# Design review: a minibinder against a DUF2288 protein

The starting design was a 93-residue minibinder that laid its first helix across a DUF2288 domain-containing protein from Geobacteraceae, with its second helix alongside. All structures and outcomes here came from computation, not measurement.

Target sequence: MSAIKEELATKIDSTDWLSLRAHLERGGVIIVDPMLDLAEVGAAVANDEVKTVERWLLSGLLSKPSAEQIQAWDAESGKSFLCLIVSPYVLAQEERPVKG

Starting design: NNKKKKVIFRFRIKVRVSKKVFRRMKLMLMLLYIMIQDRIKSLKIKVKTENGKEYELDDENLIKLLSELDEIIDEEEEFDVEIEIEIEEEVEQ

Backbone model:
């Protein structure tokens, strides 16, 4: 766990909403709740921790983007996300907007 | 929209899997469903155990239904899984 989590943490990248939206239209995205550590989620997926991932899905901490969320993100200036790919899954987590 | 065409792809998968493979298949189904849910037009999953128990799951509450199968996984060794799915894609004309 910790070794894989540390490796995945180095692969987290920031992307703007426009780039993410284009990917959503092609392959889809799993939204990770801000309460969770993105690298920890990636490690759980990579290690087939089925019960843990199941718990997050059932509680809504992993979810699909809603139409309301997409509309809100479309309206935000400078909206960005932290992204982590654990092939074939794409995990994205909202970042606070940055100034300018 | 006049520049793009919507195409429906239909897939049917029928496999017999071990308990270990079934658990991994379940995780994959849950995560891929989340990613492509908006493009799924229909989804039906049938699971039959070697003892004759049958379960049918659809795209409504798929994750909850898959989690409920956890109660039976430990009791069975092999599963017949049939997946029928229709996916809508946009292609350029």

On the binder's first helix, L27, M30, L31, I34 and M35 covered a largely nonpolar patch that included target I30, V45, V50, V53, L57 and Y89. Around it, binder R24, K26 and D38 formed salt bridges with target D48, E54 and K64, respectively. On the second helix, I63 and S67 lay against target L58.

Below, residues belong to the binder unless labelled as the target's. Each variant was compared with the parent sequence, meaning the best design up to that point.

## 1. S67->G and E84->D

S67, on the second helix, had rested against target E54 and L58, while E84, on a strand, had no lasting target contact. The prediction was that the pair enhanced binding, and this variant became the parent sequence.

G67 only grazed target K51 and E54, and D84 stayed off the interface. R23, L27 and M30 picked up contacts with target D48, V45 and V50, respectively, while some others were lost, including the K26 salt bridge. Removing the serine side chain may have let the helices settle differently, though neither mutation was tested alone.

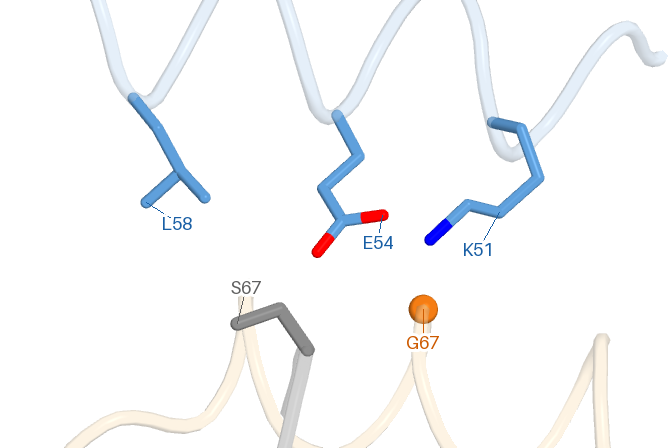
S67->G beside target K51, E54 and L58, with the old side chain in gray, the new residue in orange and target residues in blue. Only one of the repeated predictions is pictured each time, with dashes for its possible hydrogen bonds; the text counts only contacts that most of the models share.

## 2. D70->E

In the parent sequence, D70 on the second helix lay against target V50. The D70->E variant was expected to bind less tightly and was dropped.

E70 reached target K51 as well as V50, but neighbouring E71 lost its salt bridge to that lysine. The charge was unchanged, so the longer side chain may have interfered with an existing pairing.

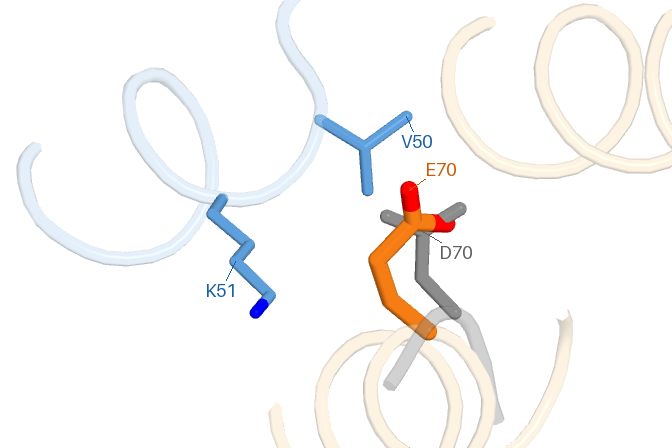
D70->E with target V50 and K51.

## 3. L27->W and L31->I

Both leucines sat in the middle of the interface, L27 against target V45 and V53, and L31 against target I30, V45, L57 and Y89. The binder with both mutations was predicted to underperform the parent sequence by a wide margin and was discarded.

No reliable bound arrangement emerged. Tryptophan may have been too bulky for the space beside the valines, although isoleucine's different branching could also have contributed.

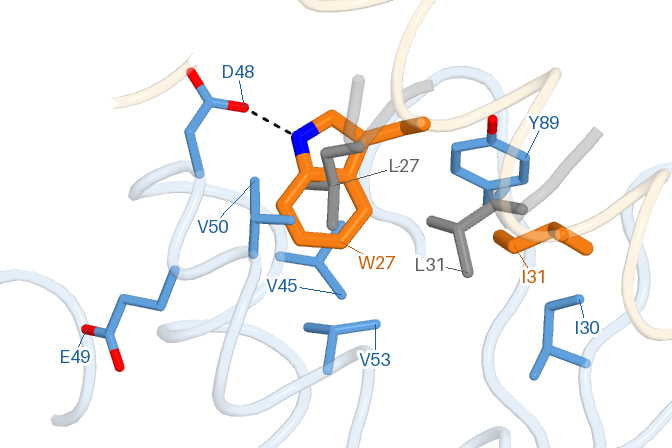
L27->W and L31->I with target residues including I30, V45, V53 and Y89.

## 4. D38->P and E75->L

D38, late in the first helix, had formed a salt bridge with target K64, whereas E75 on the second had no persistent target contact. With these mutations, the modelled complex was far weaker, and neither was kept.

The binder could not be placed with confidence. Proline removes both the charge and a backbone hydrogen-bond donor that helices use, making it the likelier cause, but its effect was not isolated.

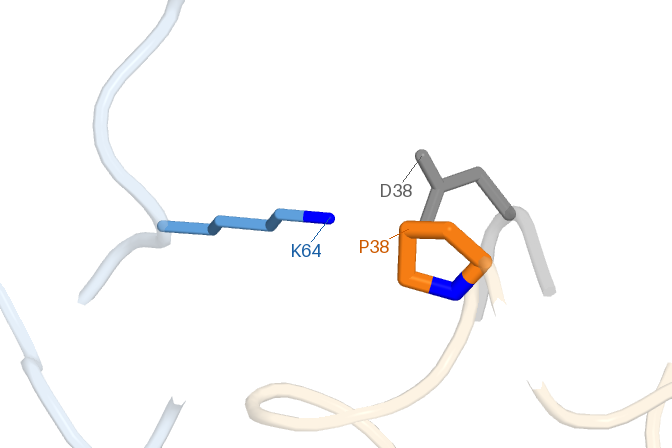
D38->P with target K64.

## 5. L31->V

L31 had bridged target I30, V45, L57 and Y89. Valine was predicted to do essentially nothing to binding, so the parent sequence stood.

V31 kept only target I30 and Y89, while M30 gained target V53 and M35 gained target K64. Neighbours apparently compensated for the smaller side chain. This tolerance of a beta-branched residue also pointed toward tryptophan as the main problem in variant 3.

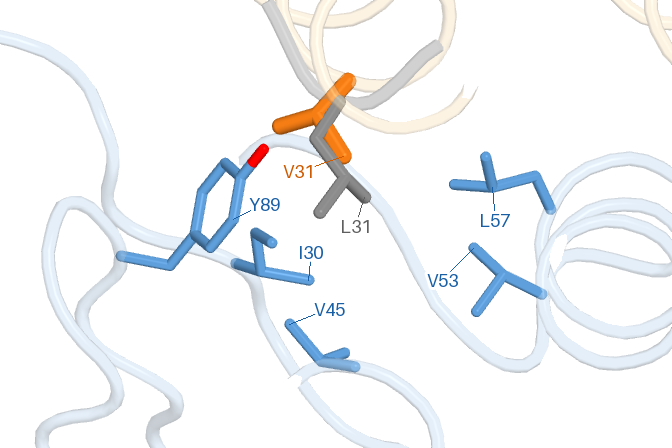
L31->V with target I30, V45, V53, L57 and Y89.

## 6. K64->E and D70->A

On the second helix, binder K64 had just brushed target E54, and D70 had leaned on target V50. This variant was expected to bind far less tightly than the parent sequence and was set aside.

Both replacements kept those contacts, so packing explained little. Charge offered a possible reason, since the pair put an acid near target E54 and removed one near target K51.

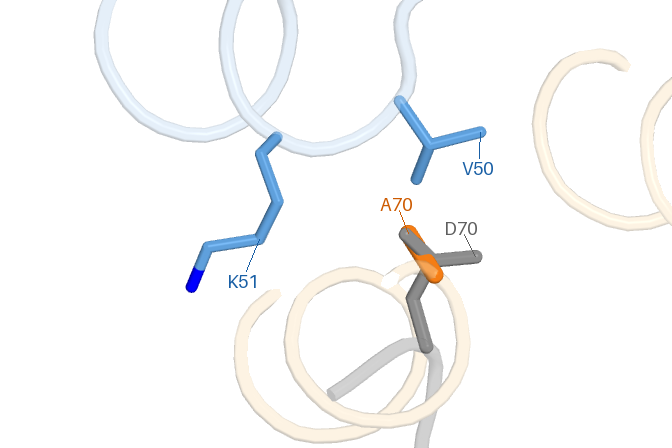
D70->A with target V50 and K51.

## 7. M35->L

M35, on the first helix, had lain against target G28 and Y89. The binder with M35->L was predicted to outbind the parent sequence and replaced it.

L35 kept both contacts, added target I30 and K64, and made a backbone hydrogen bond to that lysine. M28 and L32 also gained backbone hydrogen bonds to target Y89. The branched, less flexible leucine probably fitted this patch better and seated the helix against the tyrosine.

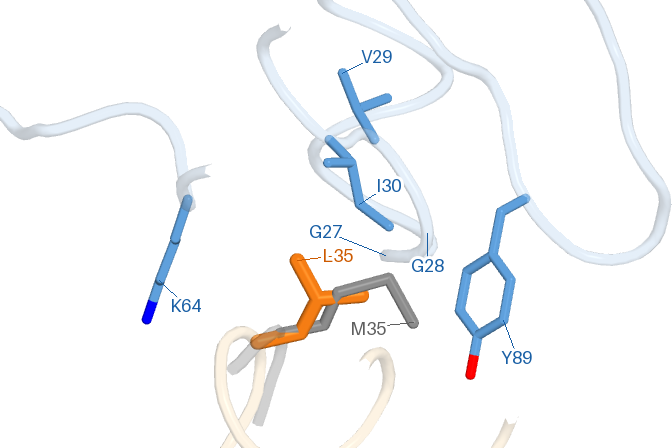
M35->L with target residues including G28, I30, K64 and Y89.

## 8. D70->A

D70 still rested on target V50 in the new parent sequence. When alanine alone was introduced, the computed complex was weaker, and aspartate was retained.

A70 still touched the valine, so the contacts did not account for the loss. Together with variant 2, this suggested a preference for a short acid near target K51. The larger drop in variant 6 hinted that K64->E had carried its own cost, although the parent sequences differed.

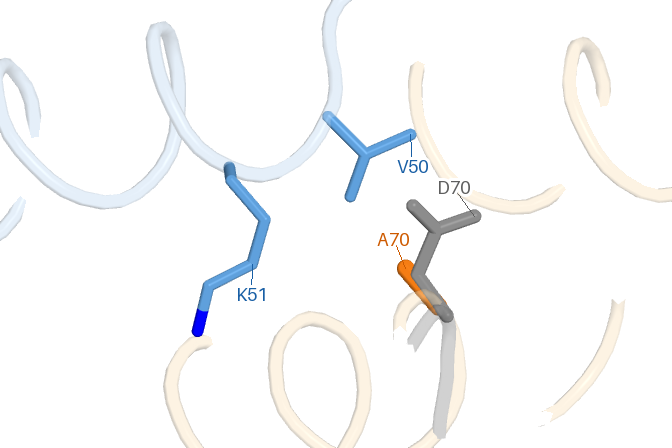
D70->A with target V50 and K51.

## 9. K64->H and D70->N

Binder K64 had been in marginal contact with target E54, and D70 had sat against target V50. The predicted effect was a large reduction in binding, and the pair was not carried forward.

H64 still skimmed target E54, N70 only grazed target V50 and K51, and L35 lost its packing against target K64. Asparagine is neutral and histidine mostly so, which may have weakened attraction to the target's charged rim.

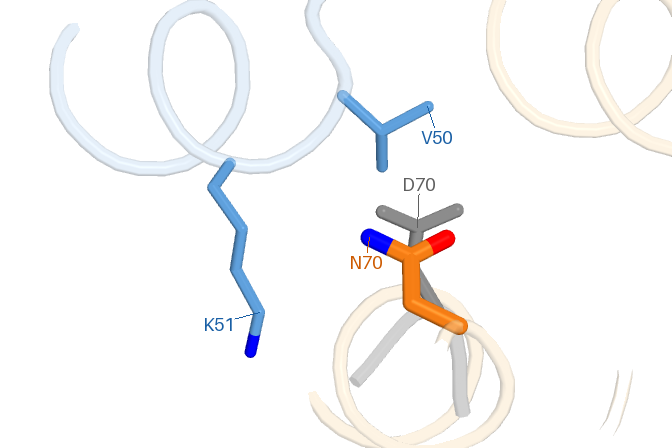
D70->N with target V50 and K51.

## 10. L32->Y and K64->R

L32, on the first helix, had made a backbone hydrogen bond to target Y89, and binder K64 had lightly touched target E54. This variant was expected to bind about as well as the parent sequence, which stayed in place.

Y32 kept the hydrogen bond, as might be expected of a backbone interaction. R64 brushed target E54 and L58 and, unlike glutamate or histidine, preserved a full positive charge. Both changes seemed tolerated, though opposing effects could have cancelled.

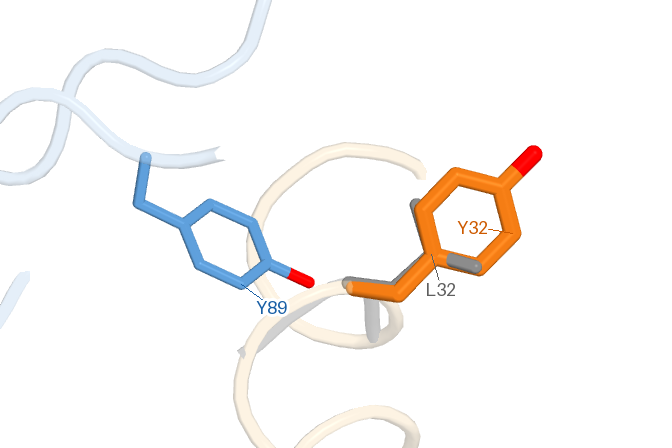
L32->Y with target Y89.

## 11. K26->R and I63->T

K26 on the first helix had touched target V50, while I63 on the second had covered target E54, L57 and L58. The binder with these mutations fell far short of the parent sequence in predicted binding and was dropped.

R26 kept its contact, but T63 left both target leucines and only grazed target E54. R23 and D70 also lost contacts. The smaller, polar threonine was the more plausible cause, as it gave up nonpolar packing.

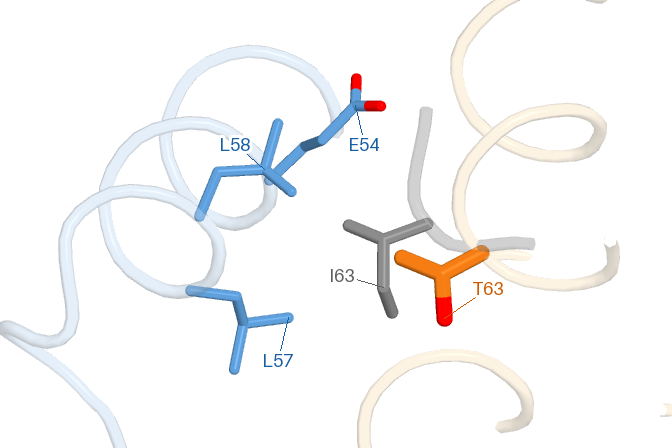
I63->T with target E54, L57 and L58.

## 12. R24->N and I34->K

On the first helix, R24 had formed a salt bridge with target D48 and a hydrogen bond to the backbone of target V45. I34 had nestled against target I30, L57 and S63. With both replaced, the modelled complex was much weaker, and the parent sequence remained.

No dependable binding geometry was found. Asparagine lacks arginine's reach and charge, while lysine would bring a charge onto a nonpolar patch near target K64. Either could have been enough.

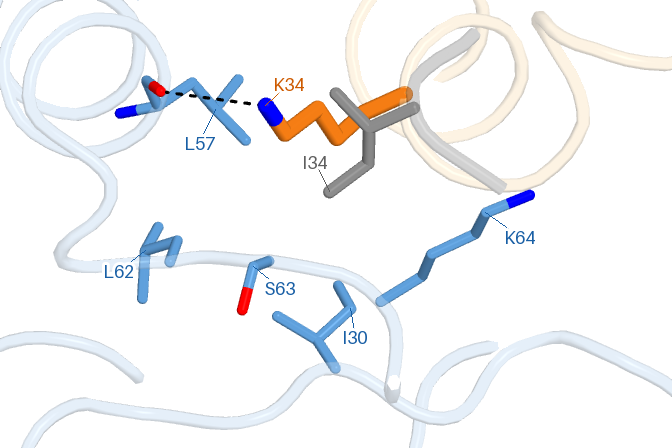
I34->K with target residues including I30, L57, S63 and K64.

## 13. R24->N and L66->K

R24 had engaged target V45 and D48, whereas L66 on the second helix had only skimmed target V50. The prediction was sharply reduced binding, and neither mutation was kept.

Again the binder had no convincing placement. The shared R24->N made loss of the arginine a reasonable suspect, but a lysine at 66 might also have disturbed the binder's own packing.

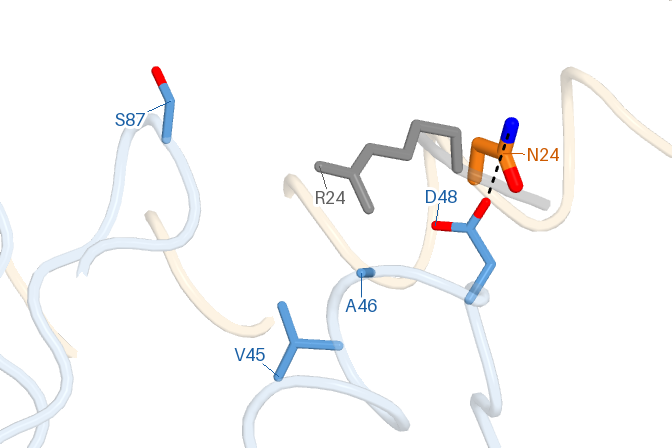
R24->N with target V45, A46, D48 and S87.

## 14. R24->T and G67->D

R24 had paired with target D48 and the backbone of target V45, and G67 had lain just within reach of target V50, K51 and E54. This variant was expected to bind much less tightly and was discarded.

Its bound position was uncertain. Threonine could not supply the salt bridge, and aspartate would add bulk and negative charge beside target E54. Every R24 replacement fared badly in the predictions, but each came with a second mutation.

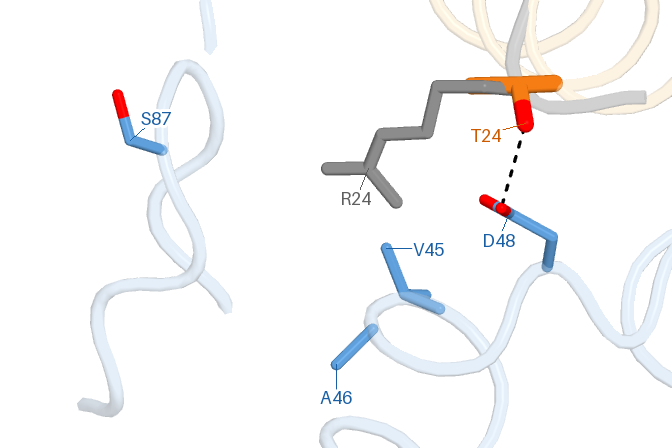
R24->T with target V45, A46, D48 and S87.

## 15. I34->M and G67->S

I34 had contacted target I30, L57 and S63, while G67 had made only glancing contacts around target E54. The binder with this pair was predicted to underperform the parent sequence substantially and was not retained.

M34 added target K64, and S67 hydrogen-bonded to target E54. However, I63 lost target L57 and L58, and M28 lost its packing on target Y89. Restoring the serine may have propped the second helix away, consistent with variant 1, though methionine's share was unknown. New local contacts did not guarantee a better interface.

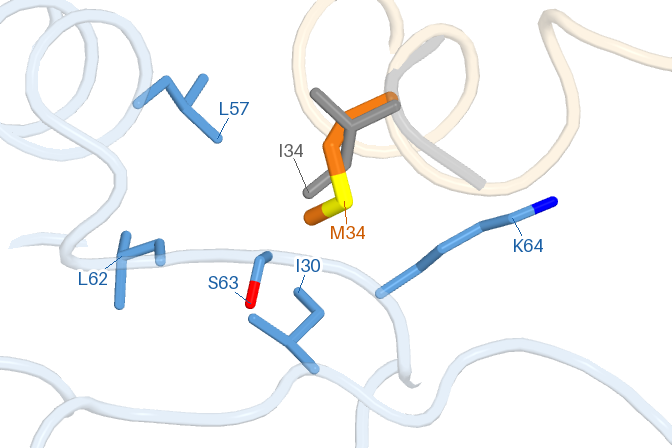
I34->M with target residues including I30, L57, S63 and K64.

## 16. I63->L

I63 had spanned target E54, L57 and L58. When leucine was introduced, the computed complex was far weaker, so isoleucine stayed.

L63 held only target L58, while K26 and L35 lost packing against target V50 and K64, respectively. Leucine and isoleucine are isomers, so this single mutation suggested that the site needed a particular shape as well as a nonpolar side chain.

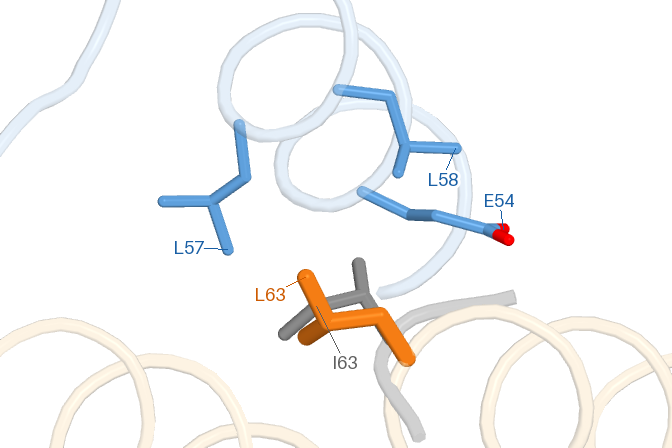
I63->L with target E54, L57 and L58.

## 17. E71->D

E71, on the second helix, had made only slight contact with target K51 in this parent sequence. Aspartate was predicted to leave binding about the same and was not adopted.

D71 lay against the lysine and formed a salt bridge with it. An exposed ion pair competes with water, which may explain why the closer contact brought no clear gain.

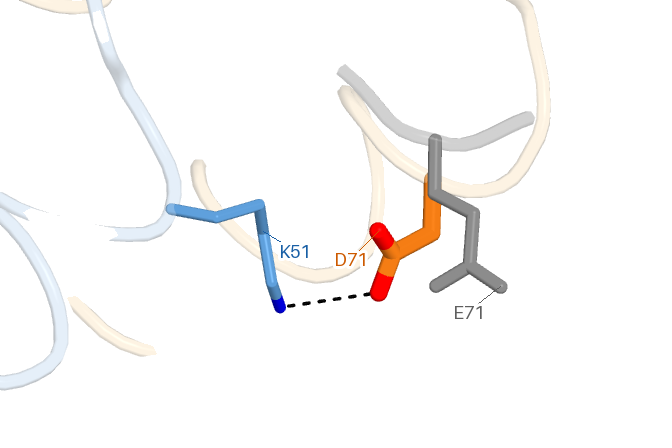
E71->D with target K51.

## 18. K26->L and L32->M

K26 had rested against target V50, and L32 had made a backbone hydrogen bond to target Y89. This variant was expected to bind more tightly and became the parent sequence.

L26 only brushed the valine and M32 kept the same hydrogen bond, so the contacts did not explain the gain. Leucine may have suited the nonpolar surroundings or steadied the helix, but neither mutation could be credited alone.

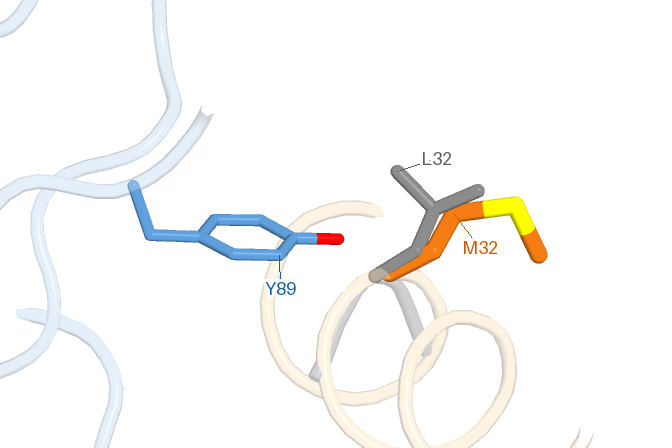
L32->M with target Y89.

## 19. L31->R and I34->F

L31 had covered target I30, V45, L57 and Y89, and I34 now touched target L57 and S63. The binder with these mutations trailed far behind the parent sequence in predicted binding and was dropped.

No credible complex was obtained. Arginine would bury a charge in the nonpolar centre, and phenylalanine might crowd the neighbouring site. Their effects could not be separated.

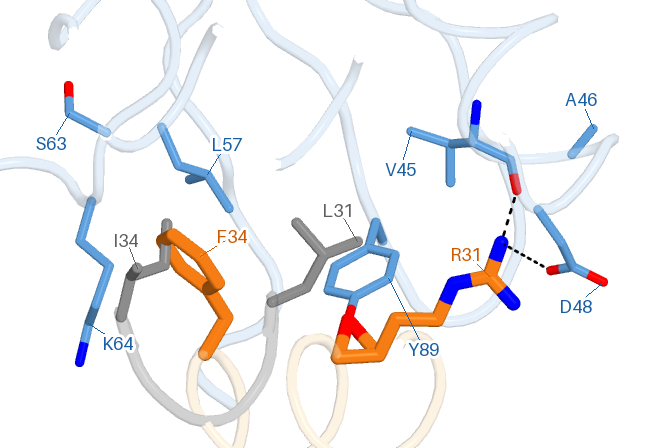
L31->R and I34->F with target residues including V45, L57, S63 and Y89.

## The final design and the target's preferences

Variant 18 was the best overall, carrying K26->L, L32->M, M35->L, S67->G and E84->D. Its interface was modelled with confidence, and its predicted binding was far better than that of the starting design.

Final design: NNKKKKVIFRFRIKVRVSKKVFRRMLLMLMLMYILIQDRIKSLKIKVKTENGKEYELDDENLIKLLGELDEIIDEEEEFDVEIDIEIEEEVEQ

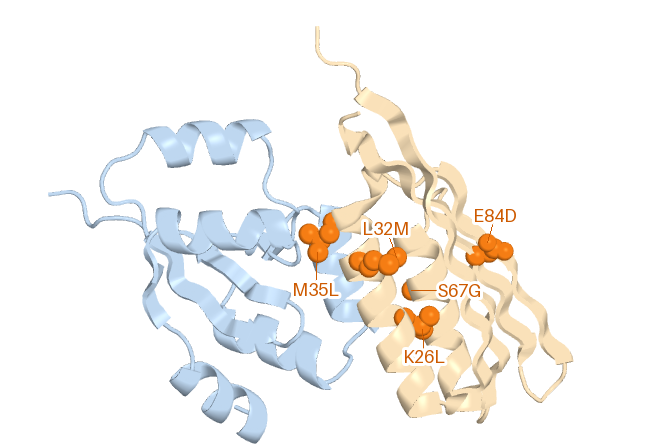
The whole final complex, with the target in pale blue, the binder in pale orange and side chains that differ from the start as orange spheres.

The predictions favored medium-sized nonpolar side chains at binder positions 27, 30, 31, 34 and 35, covering target I30, V45, V50, V53, L57 and Y89. The clearest preferences, from single mutations, were leucine over methionine at 35, isoleucine over leucine at 63 against target L57 and L58, and aspartate over glutamate or alanine at 70. Position 31 accepted valine, and position 71 accepted either acid. Position 32, which bonded through its backbone, appeared permissive.

On evidence from paired mutations, the predictions also favored R24 facing target D48, D38 facing target K64, a positive residue at binder position 64 near target E54, and glycine at 67. They argued against charges or large aromatics at the central positions 27, 31 and 34, proline in the first helix, and any change that pulled I63 off the target's leucines.